Interviewer: How does an antibody grip a helical surface where oily side chains lie right beside positive charges? That is the problem posed by this site on NblA, the phycobilisome degradation protein from Chamaesiphon.

The target sequence is: MNQSTTVSPSVLRLIWKSVLEFNYQILLSLPDRDLSEAIAQKVKERIVLAPDEAQRLDDYVASKLLLIRDLAIVN

The starting antibody Fv is: VH: QITLKESGPTLVKPTQTLTLTCTVSGFSVADYNVHWIRQPPGKALEWLGVIEDNDDKHYNAAFMSRLTITKDNSKNQVVLTMNNMDPVDTATYYCAREDKEEMVIAYWGQGTLVTVSS VL: DIQMTQSPSSLSASVGDRVTITCKASQDLFFFLAWYQQKPGKAPKLLIYDADLRNTGVPDRFSGSGYGTDFTFTISSLQPEDIATYFCQQYLYKRRTFGQGTKLEIK

Predicted structure:
């Protein structure tokens, strides 16, 4: 199993809870880099991450941006 | 202690408008999302809609044309209005509060049975 | 809208049995799945949220598991007071969806 792509269950919960806290217009309007950084920042406000964990967080969020925008469109 | 209580008529004639009031205590409707859910006798739960702390509203698409949810922060009440009632709308109606951090519906009223009959 | 299908629709089991109920979603829910218990004539009671977290005061014989589209609810040793209908519910989308319910009876 490639551990560099795995996010812990507790971080995963924080990511998706943080996404749902955003105003949906923001989720639709921010450029990819800005949106990715905004979500990661909101998670990092709630938990201290080691550098490798922070990188996995960044990679995970970046990989989900299309789905995040689709959630905002449906909501 | 968090409580929600549904009140309103228990019998409604077809075509009439149902108005139900959810009166809450232990929290402010200005700060929490409140949902309406119904359950026809012996059947599954049906989510009707939510009014959010910021007054945004979301409705089940099947009911949007005749459903309105409003609130009065000063009375700590949430109001369900459903137009053009039909006997198939006979159900127990619940109001329920979402947990703010977890976003799951965690606190339920006891429910009120509304019968729609001639 | 998200469709939630529970299996089985009903079951009968003996005190002490392990009971398993499944919930399948039409779309990826991640972990945004709850399980409710509803006893006859009562409002639903939240047992499990975030797929596998027990709500406060819920006995440890109740558990949940799953991620994505396939979720499982388990009662490890059925008790007489567990007679109820059990519902899954998704809350990833603001428009919530309940499963159709599973009626559990004691033999």
């Amino acid at each position: 199993m490639n551990q560099s792509t795995t996010v812990s269950p507790s971080v995963l919960r924080l990511i998706w809870k943080s996404v749902l806290e955003f105003n949906y217009q923001i989720l639709l309007s921010l450029p990819d880099r800005d949106l990715s950084e905004a979500i990661a920042q909101k998670v990092k406000e709630r938990i201290v991450l080691a550098p490798d964990e922070a990188q996995r967080l960044d990679d995970y969020v970046a990989s989900k941006l299309l789905l995040i925008r689709d959630l905002a469109i449906v909501n | 202690q968090i409580t929600l209580k549904e009140s309103g008529p228990t019998l409604v004639k077809p075509t009439q408008t149902l108005t139900l009031t959810c009166t809450v205590s232990g929290f402010s409707v200005a700060d929490y999302n409140v949902h309406w859910i119904r359950q026809p006798p012996g059947k599954a739960l049906e989510w009707l809609g939510v009014i959010e702390d910021n007054d945004d509203k979301h409705y089940n698409a099947a009911f949007m044309s005749r459903l309105t949810i409003t609130k009065d922060n000063s009375k700590n009440q949430v109001v369900l209005t459903m137009n053009n009632m039909d006997p198939v709308d006979t159900a127990t109606y619940y109001c329920a509060r979402e947990d703010k951090e977890e976003m799951v519906i965690a606190y339920w009223g006891q429910g009120t049975l509304v019968t729609v009959s001639s | 809208d998200i469709q939630m299908t529970q299996s089985p629709s009903s079951l009968s089991a003996s005190v002490g049995d392990r009971v398993t109920i499944t919930c399948k979603a039409s779309q990826d829910l991640f972990f945004f799945l709850a399980w409710y218990q509803q006893k006859p004539g009562k409002a639903p009671k939240l047992l499990i949220y975030d797929a596998d977290l027990r709500n406060t005061g819920v006995p440890d014989r109740f558990s949940g598991s799953g991620y994505g589209t396939d979720f499982t609810f388990t009662i490890s040793s059925l008790q007489p007071e567990d007679i109820a209908t059990y519902f899954c519910q998704q809350y990833l989308y603001k428009r919530r969806t309940f499963g159709q319910g599973t009626k559990l009876e004691i033999k």

Designer: It has to cover the hydrophobic patch while giving the charges partners. All structures and binding effects here are computed predictions, with no experimental measurement behind them. H: and L: mark the antibody's heavy and light chains, numbered sequentially along each, and residues without a prefix belong to the target.

At the start, light-chain aromatic rings gather around Trp16, while L:Asp50, L:Asp52 and H:Glu102 between them pair with Arg13 and Lys17. Each variant is compared with its parent, the best design so far.

Interviewer: What does L:Leu53 to Ile do in CDR-L2?

Designer: Predicted binding is essentially unchanged, so the parent stays. Both isomers rest against Arg13, and moving the branch point apparently matters little to that contact.

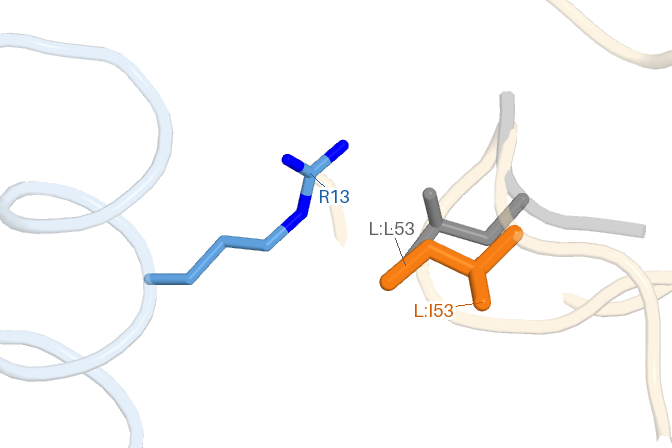
L:Leu53 to Ile beside Arg13, with the old side chain gray, the new one orange and the target blue. Only one of the repeated predictions is pictured each time, with dashes for its possible hydrogen bonds; the text goes by what most predictions agree on, which may be fewer bonds.

Interviewer: And L:Phe30 to Leu, in CDR-L1?

Designer: This variant is predicted to bind better and becomes the parent. Leucine meets Trp16 and Leu67, just as phenylalanine does. A smaller, more pliable hydrophobic group may fit there more comfortably, although the contacts alone do not explain the gain.

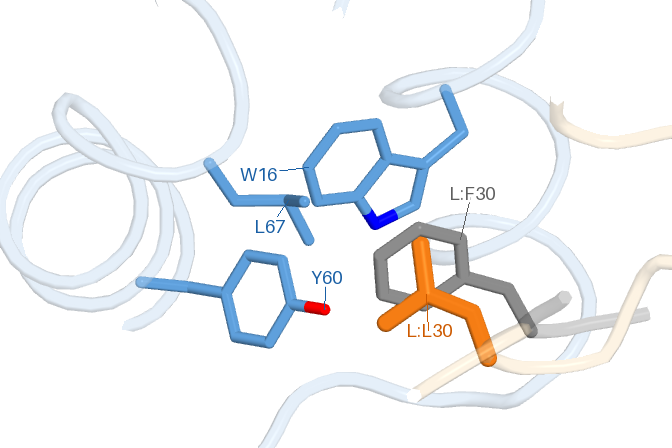
L:Phe30 to Leu, with Trp16, Tyr60 and Leu67.

Interviewer: What about H:Glu101 to Thr, in CDR-H3?

Designer: The modelled interface improves, and the replacement is carried forward. Either residue only grazes Lys17. Elsewhere, L:Lys94 regains a contact with Tyr24 seen in the starting design. The benefit may be indirect, perhaps from adjusting the loop or removing a charge that has no firm partner on the target.

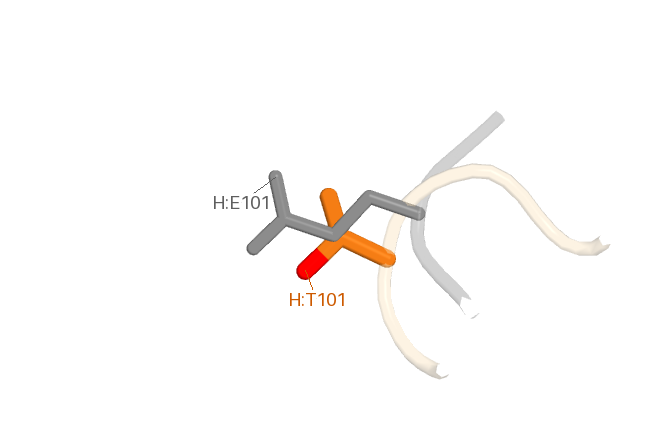
H:Glu101 to Thr, with no target residue near enough to be drawn.

Interviewer: With that threonine present, what happens on changing L:Leu30 to Phe again?

Designer: The reversal is predicted to weaken binding greatly, so leucine stays. In this parent leucine touches only Trp16. Phenylalanine reaches Leu67 as well, but L:Lys94 loses its packing against Asn75. The larger ring may therefore gain locally while disturbing the fit elsewhere.

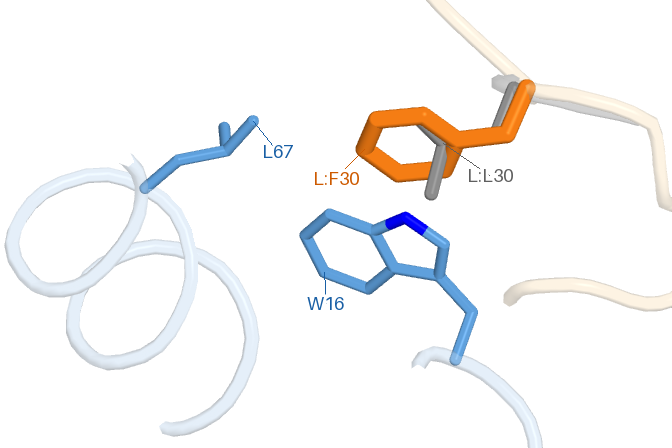
L:Leu30 to Phe, with Trp16 and Leu67.

Interviewer: How does the neighbouring replacement, L:Phe31 to Arg, fare?

Designer: It gives a far poorer predicted binder. The phenyl ring lies against Leu12, Arg13, Trp16 and Lys17, whereas arginine finds no lasting contact and the antibody adopts a different pose. Losing the ring and bringing a positive charge toward Arg13 and Lys17 could both contribute.

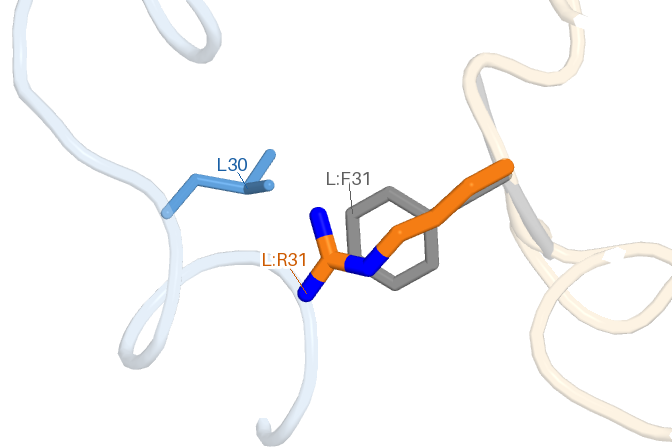
L:Phe31 to Arg, with the old binder overlaid on the new pose and the target's Leu30 drawn.

Interviewer: And the opposite charge, L:Phe31 to Asp?

Designer: That is also predicted to bind far worse. Aspartate touches Arg13 and forms a salt bridge with it, but gives up Leu12, Trp16 and Lys17. The backbone hydrogen bond between L:Asp50 and Arg13 disappears too. Charge pairing seems a poor exchange for the ring's broad coverage.

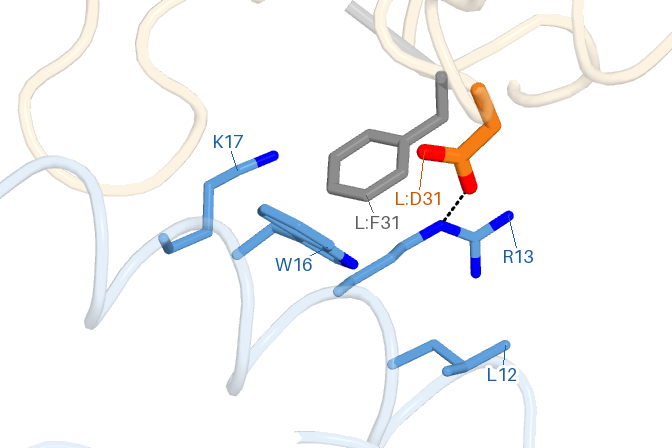
L:Phe31 to Asp, with Leu12, Arg13, Trp16 and Lys17.

Interviewer: What comes of H:Glu102 to Leu, in CDR-H3?

Designer: By the model, this variant is less likely to bind. Glutamate's salt bridge to Lys17 gives way to a backbone hydrogen bond with the same residue. Leucine cannot balance the lysine's charge, which probably accounts for the cost.

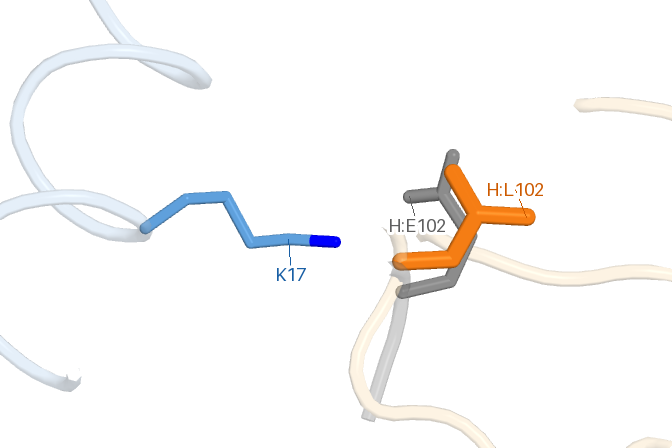
H:Glu102 to Leu, beside Lys17.

Interviewer: How about L:Phe31 to Leu?

Designer: The modelled interface deteriorates sharply. Of the ring's partners, leucine retains only Arg13, leaving Leu12, Trp16 and Lys17 behind. Hydrophobicity alone appears insufficient without the reach and flat face of the ring. The same replacement helps at L:30, so even adjacent positions can have different needs.

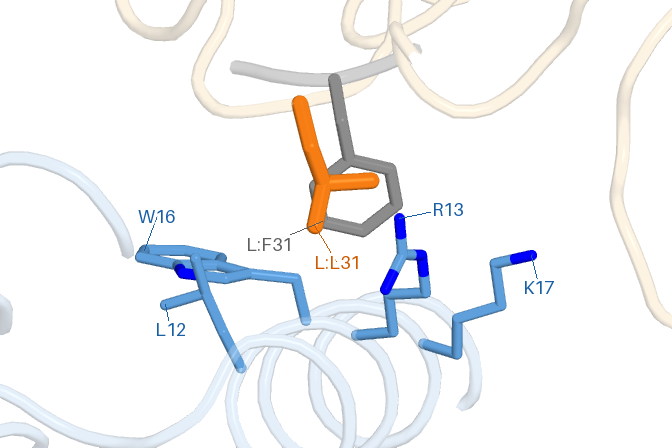
L:Phe31 to Leu, with Leu12, Arg13, Trp16 and Lys17.

Interviewer: In CDR-H2, what does H:His58 to Tyr change?

Designer: Predicted binding stays about level, and histidine is retained. Both rings merely brush Asn75, suggesting that this position is too peripheral in this parent for the exchange to matter.

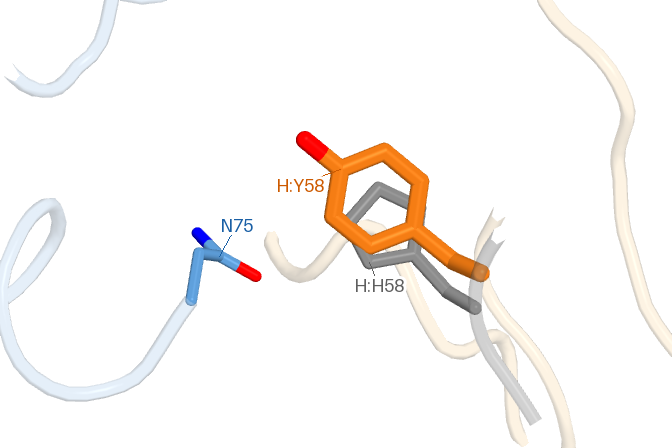
H:His58 to Tyr, near Asn75.

Interviewer: And L:Leu53 to Phe?

Designer: It is predicted to bind worse. Leucine leans on Arg13, but phenylalanine makes no consistent contact with the target. Since isoleucine is tolerated, the space seems suited to a compact aliphatic group, which can lie along an arginine's hydrocarbon stem.

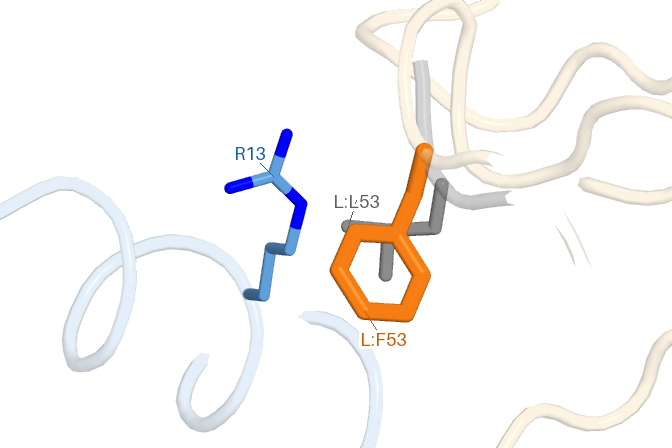
L:Leu53 to Phe, with Arg13.

Interviewer: What is the effect of L:Phe31 to Gly?

Designer: The variant is much less likely to bind, by the model. With the side chain gone, so are its contacts with Leu12, Arg13, Trp16 and Lys17. Glycine may also loosen the loop, but lost aromatic packing is the simplest explanation shared with arginine, aspartate and leucine. The parent keeps L:Phe31.

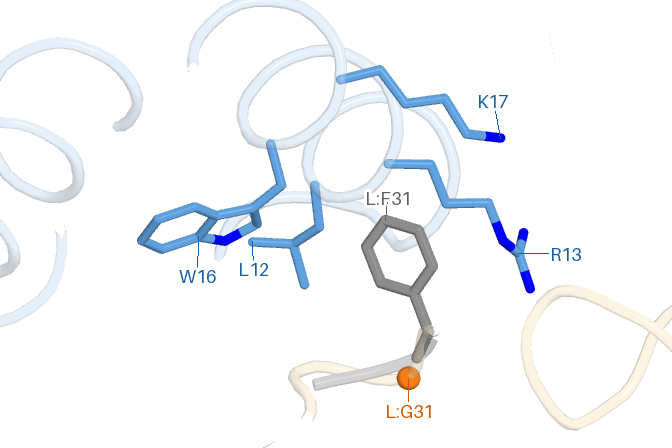
L:Phe31 to Gly, with Leu12, Arg13, Trp16 and Lys17.

Interviewer: Over in CDR-L3, what about L:Lys94 to Met?

Designer: This replacement is predicted to weaken binding. Methionine preserves the packing and backbone hydrogen bond with Asn75 but loses lysine's contact with Tyr24. L:Leu30 picks up Leu67, apparently without making up the difference.

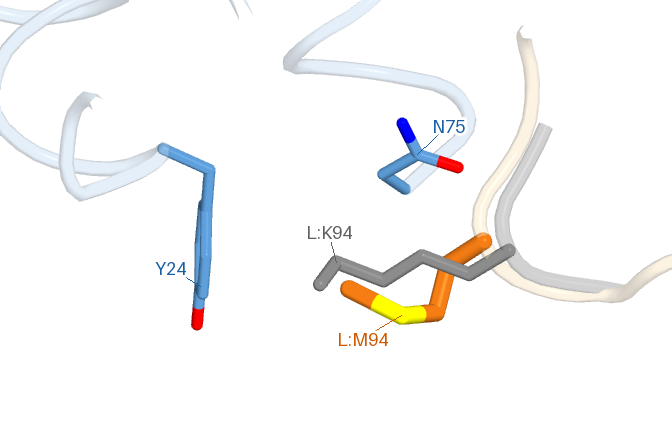
L:Lys94 to Met, with Tyr24 and Asn75.

Interviewer: How does H:Glu102 to Ile compare with the parent?

Designer: It is a much poorer predicted binder. As with leucine, a backbone hydrogen bond replaces the salt bridge to Lys17. L:Leu30 gains Leu67, while L:Leu92 loses Leu20. Both replacements point to a need for the negative charge, and isoleucine's branching near the backbone might add a further penalty.

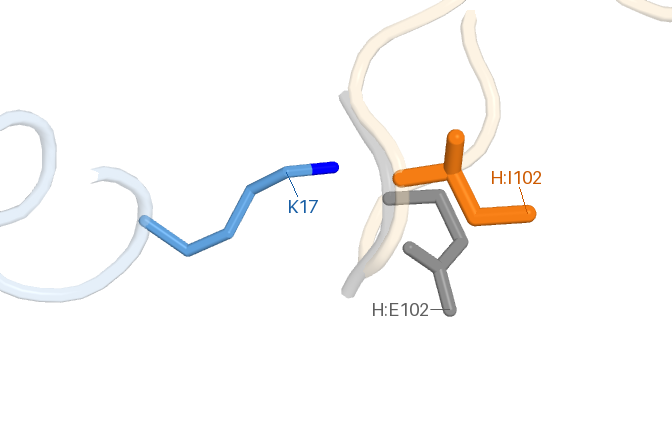
H:Glu102 to Ile, beside Lys17.

Interviewer: What happens with H:Thr101 to Val?

Designer: The modelled interface is about as good as before, so threonine remains. Valine has nearly the same shape and makes the same glancing approach to Lys17. This suggests that threonine's advantage over glutamate does not depend on its hydroxyl.

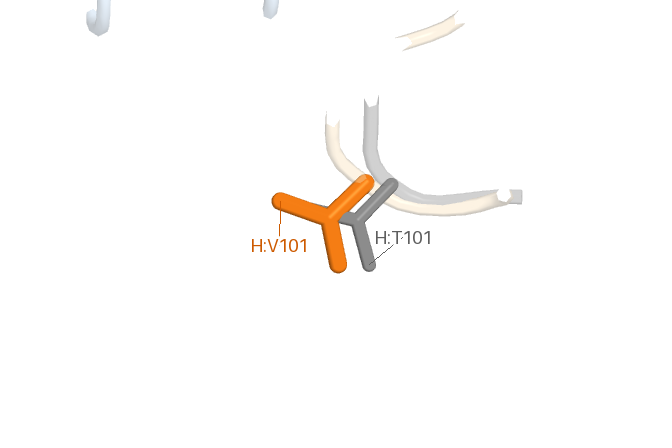
H:Thr101 to Val, with no target residue close enough to show.

Interviewer: Further along that loop, what does H:Met103 to Asp do?

Designer: It is predicted to weaken binding severely. Methionine lies across Lys17 and Leu20, while aspartate scarcely reaches Lys17 and forms no salt bridge. A short, charged group probably cannot cover this nonpolar surface, and nearby Glu21 may repel it.

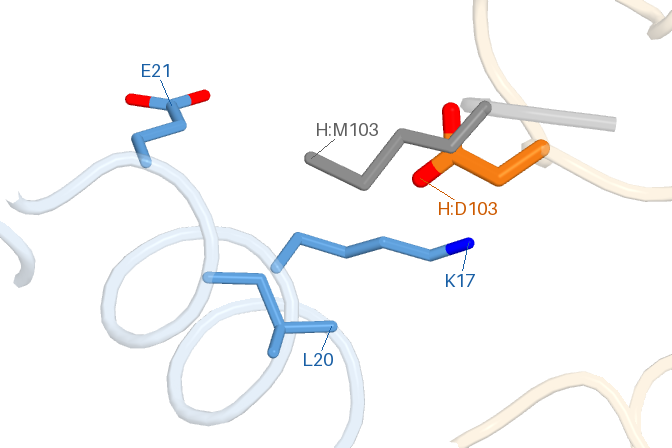
H:Met103 to Asp, with Lys17, Leu20 and Glu21.

Interviewer: And L:Lys94 to Val?

Designer: The result is a poorer predicted binder, so lysine stays. Valine keeps the contacts with Tyr24 and Asn75, including the backbone hydrogen bond, which leaves the decline unexplained. Losing Tyr24 cannot account for both valine and methionine. Both lack lysine's charge, but a role for it is only a guess.

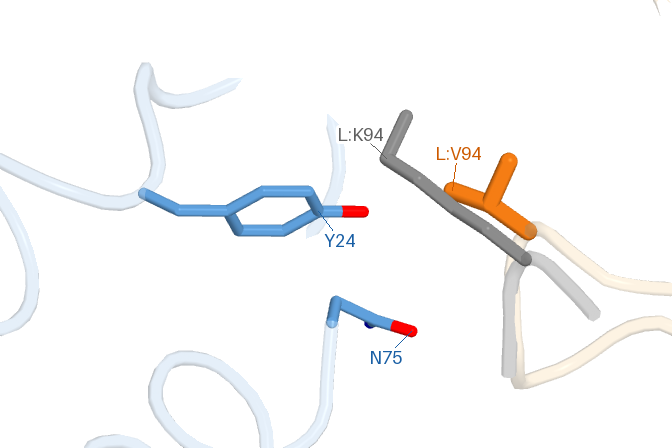
L:Lys94 to Val, with Tyr24 and Asn75.

Interviewer: What follows from H:Met103 to Val?

Designer: The modelled interface deteriorates greatly. Valine only skims Lys17 and Leu20, where methionine sits closely, and L:Leu92 also loses Leu20. Valine is hydrophobic but short like aspartate, so reach appears to matter.

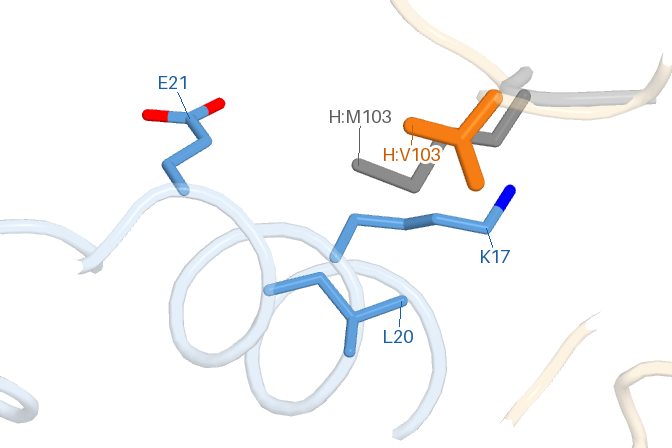
H:Met103 to Val, with Lys17, Leu20 and Glu21.

Interviewer: And H:Met103 to Phe?

Designer: This is predicted to strengthen binding, and the variant becomes the parent. The ring holds on to Lys17 and Leu20 and extends to Glu21. Elsewhere, L:Leu30 gains Leu67, and L:Tyr93 settles against Asp70 with a hydrogen bond, while L:Leu92 loses Leu20 and L:Lys94 loses Tyr24. The broader side chain seems to cover more of the helix, though the shifts in the light chain may contribute too.

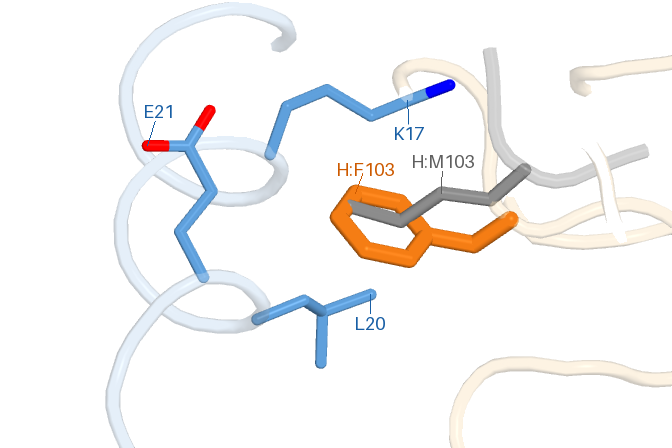
H:Met103 to Phe, with Lys17, Leu20 and Glu21.

Interviewer: Which design is best overall?

Designer: The one combining L:Phe30 to Leu, H:Glu101 to Thr and H:Met103 to Phe. It is predicted to bind far better than the starting antibody, and its interface is modelled with confidence.

Its sequence is: VH: QITLKESGPTLVKPTQTLTLTCTVSGFSVADYNVHWIRQPPGKALEWLGVIEDNDDKHYNAAFMSRLTITKDNSKNQVVLTMNNMDPVDTATYYCAREDKTEFVIAYWGQGTLVTVSS VL: DIQMTQSPSSLSASVGDRVTITCKASQDLLFFLAWYQQKPGKAPKLLIYDADLRNTGVPDRFSGSGYGTDFTFTISSLQPEDIATYFCQQYLYKRRTFGQGTKLEIK

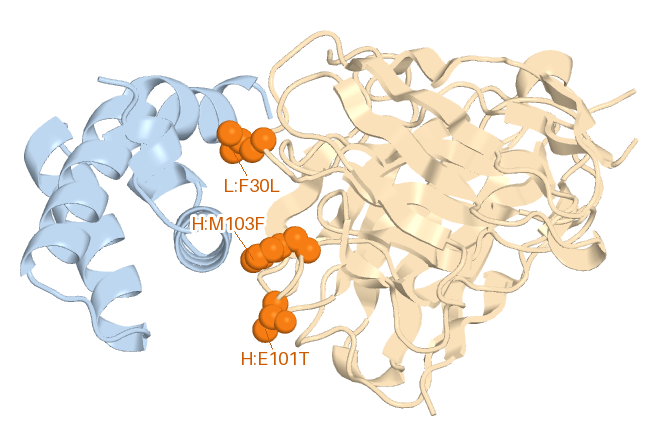
The whole final complex, with the target pale blue, the binder pale orange and the side chains that differ from the start as orange spheres.

Interviewer: So what does this target want from a binder?

Designer: The predictions favor broad hydrophobic side chains against the helix running from Leu12 to Glu21, with acids alongside for its positive charges. That means phenylalanine at L:31, spanning Leu12, Arg13, Trp16 and Lys17, a large hydrophobic residue at H:103, preferably phenylalanine, and glutamate at H:102 to pair with Lys17. L:Phe32, L:Asp50 and L:Asp52 also engage that helix, and L:Leu92 and L:Tyr93 cover the region around Leu71, though no variant tests them.

Around this core, the model prefers leucine to phenylalanine at L:30, leucine or isoleucine at L:53, and threonine or valine at H:101. Lysine leads at L:94, at least while H:103 is methionine. The predictions argue against removing the ring at L:31, shortening H:103, trading the acid at H:102 for a hydrophobic residue, or placing phenylalanine at L:30 or L:53.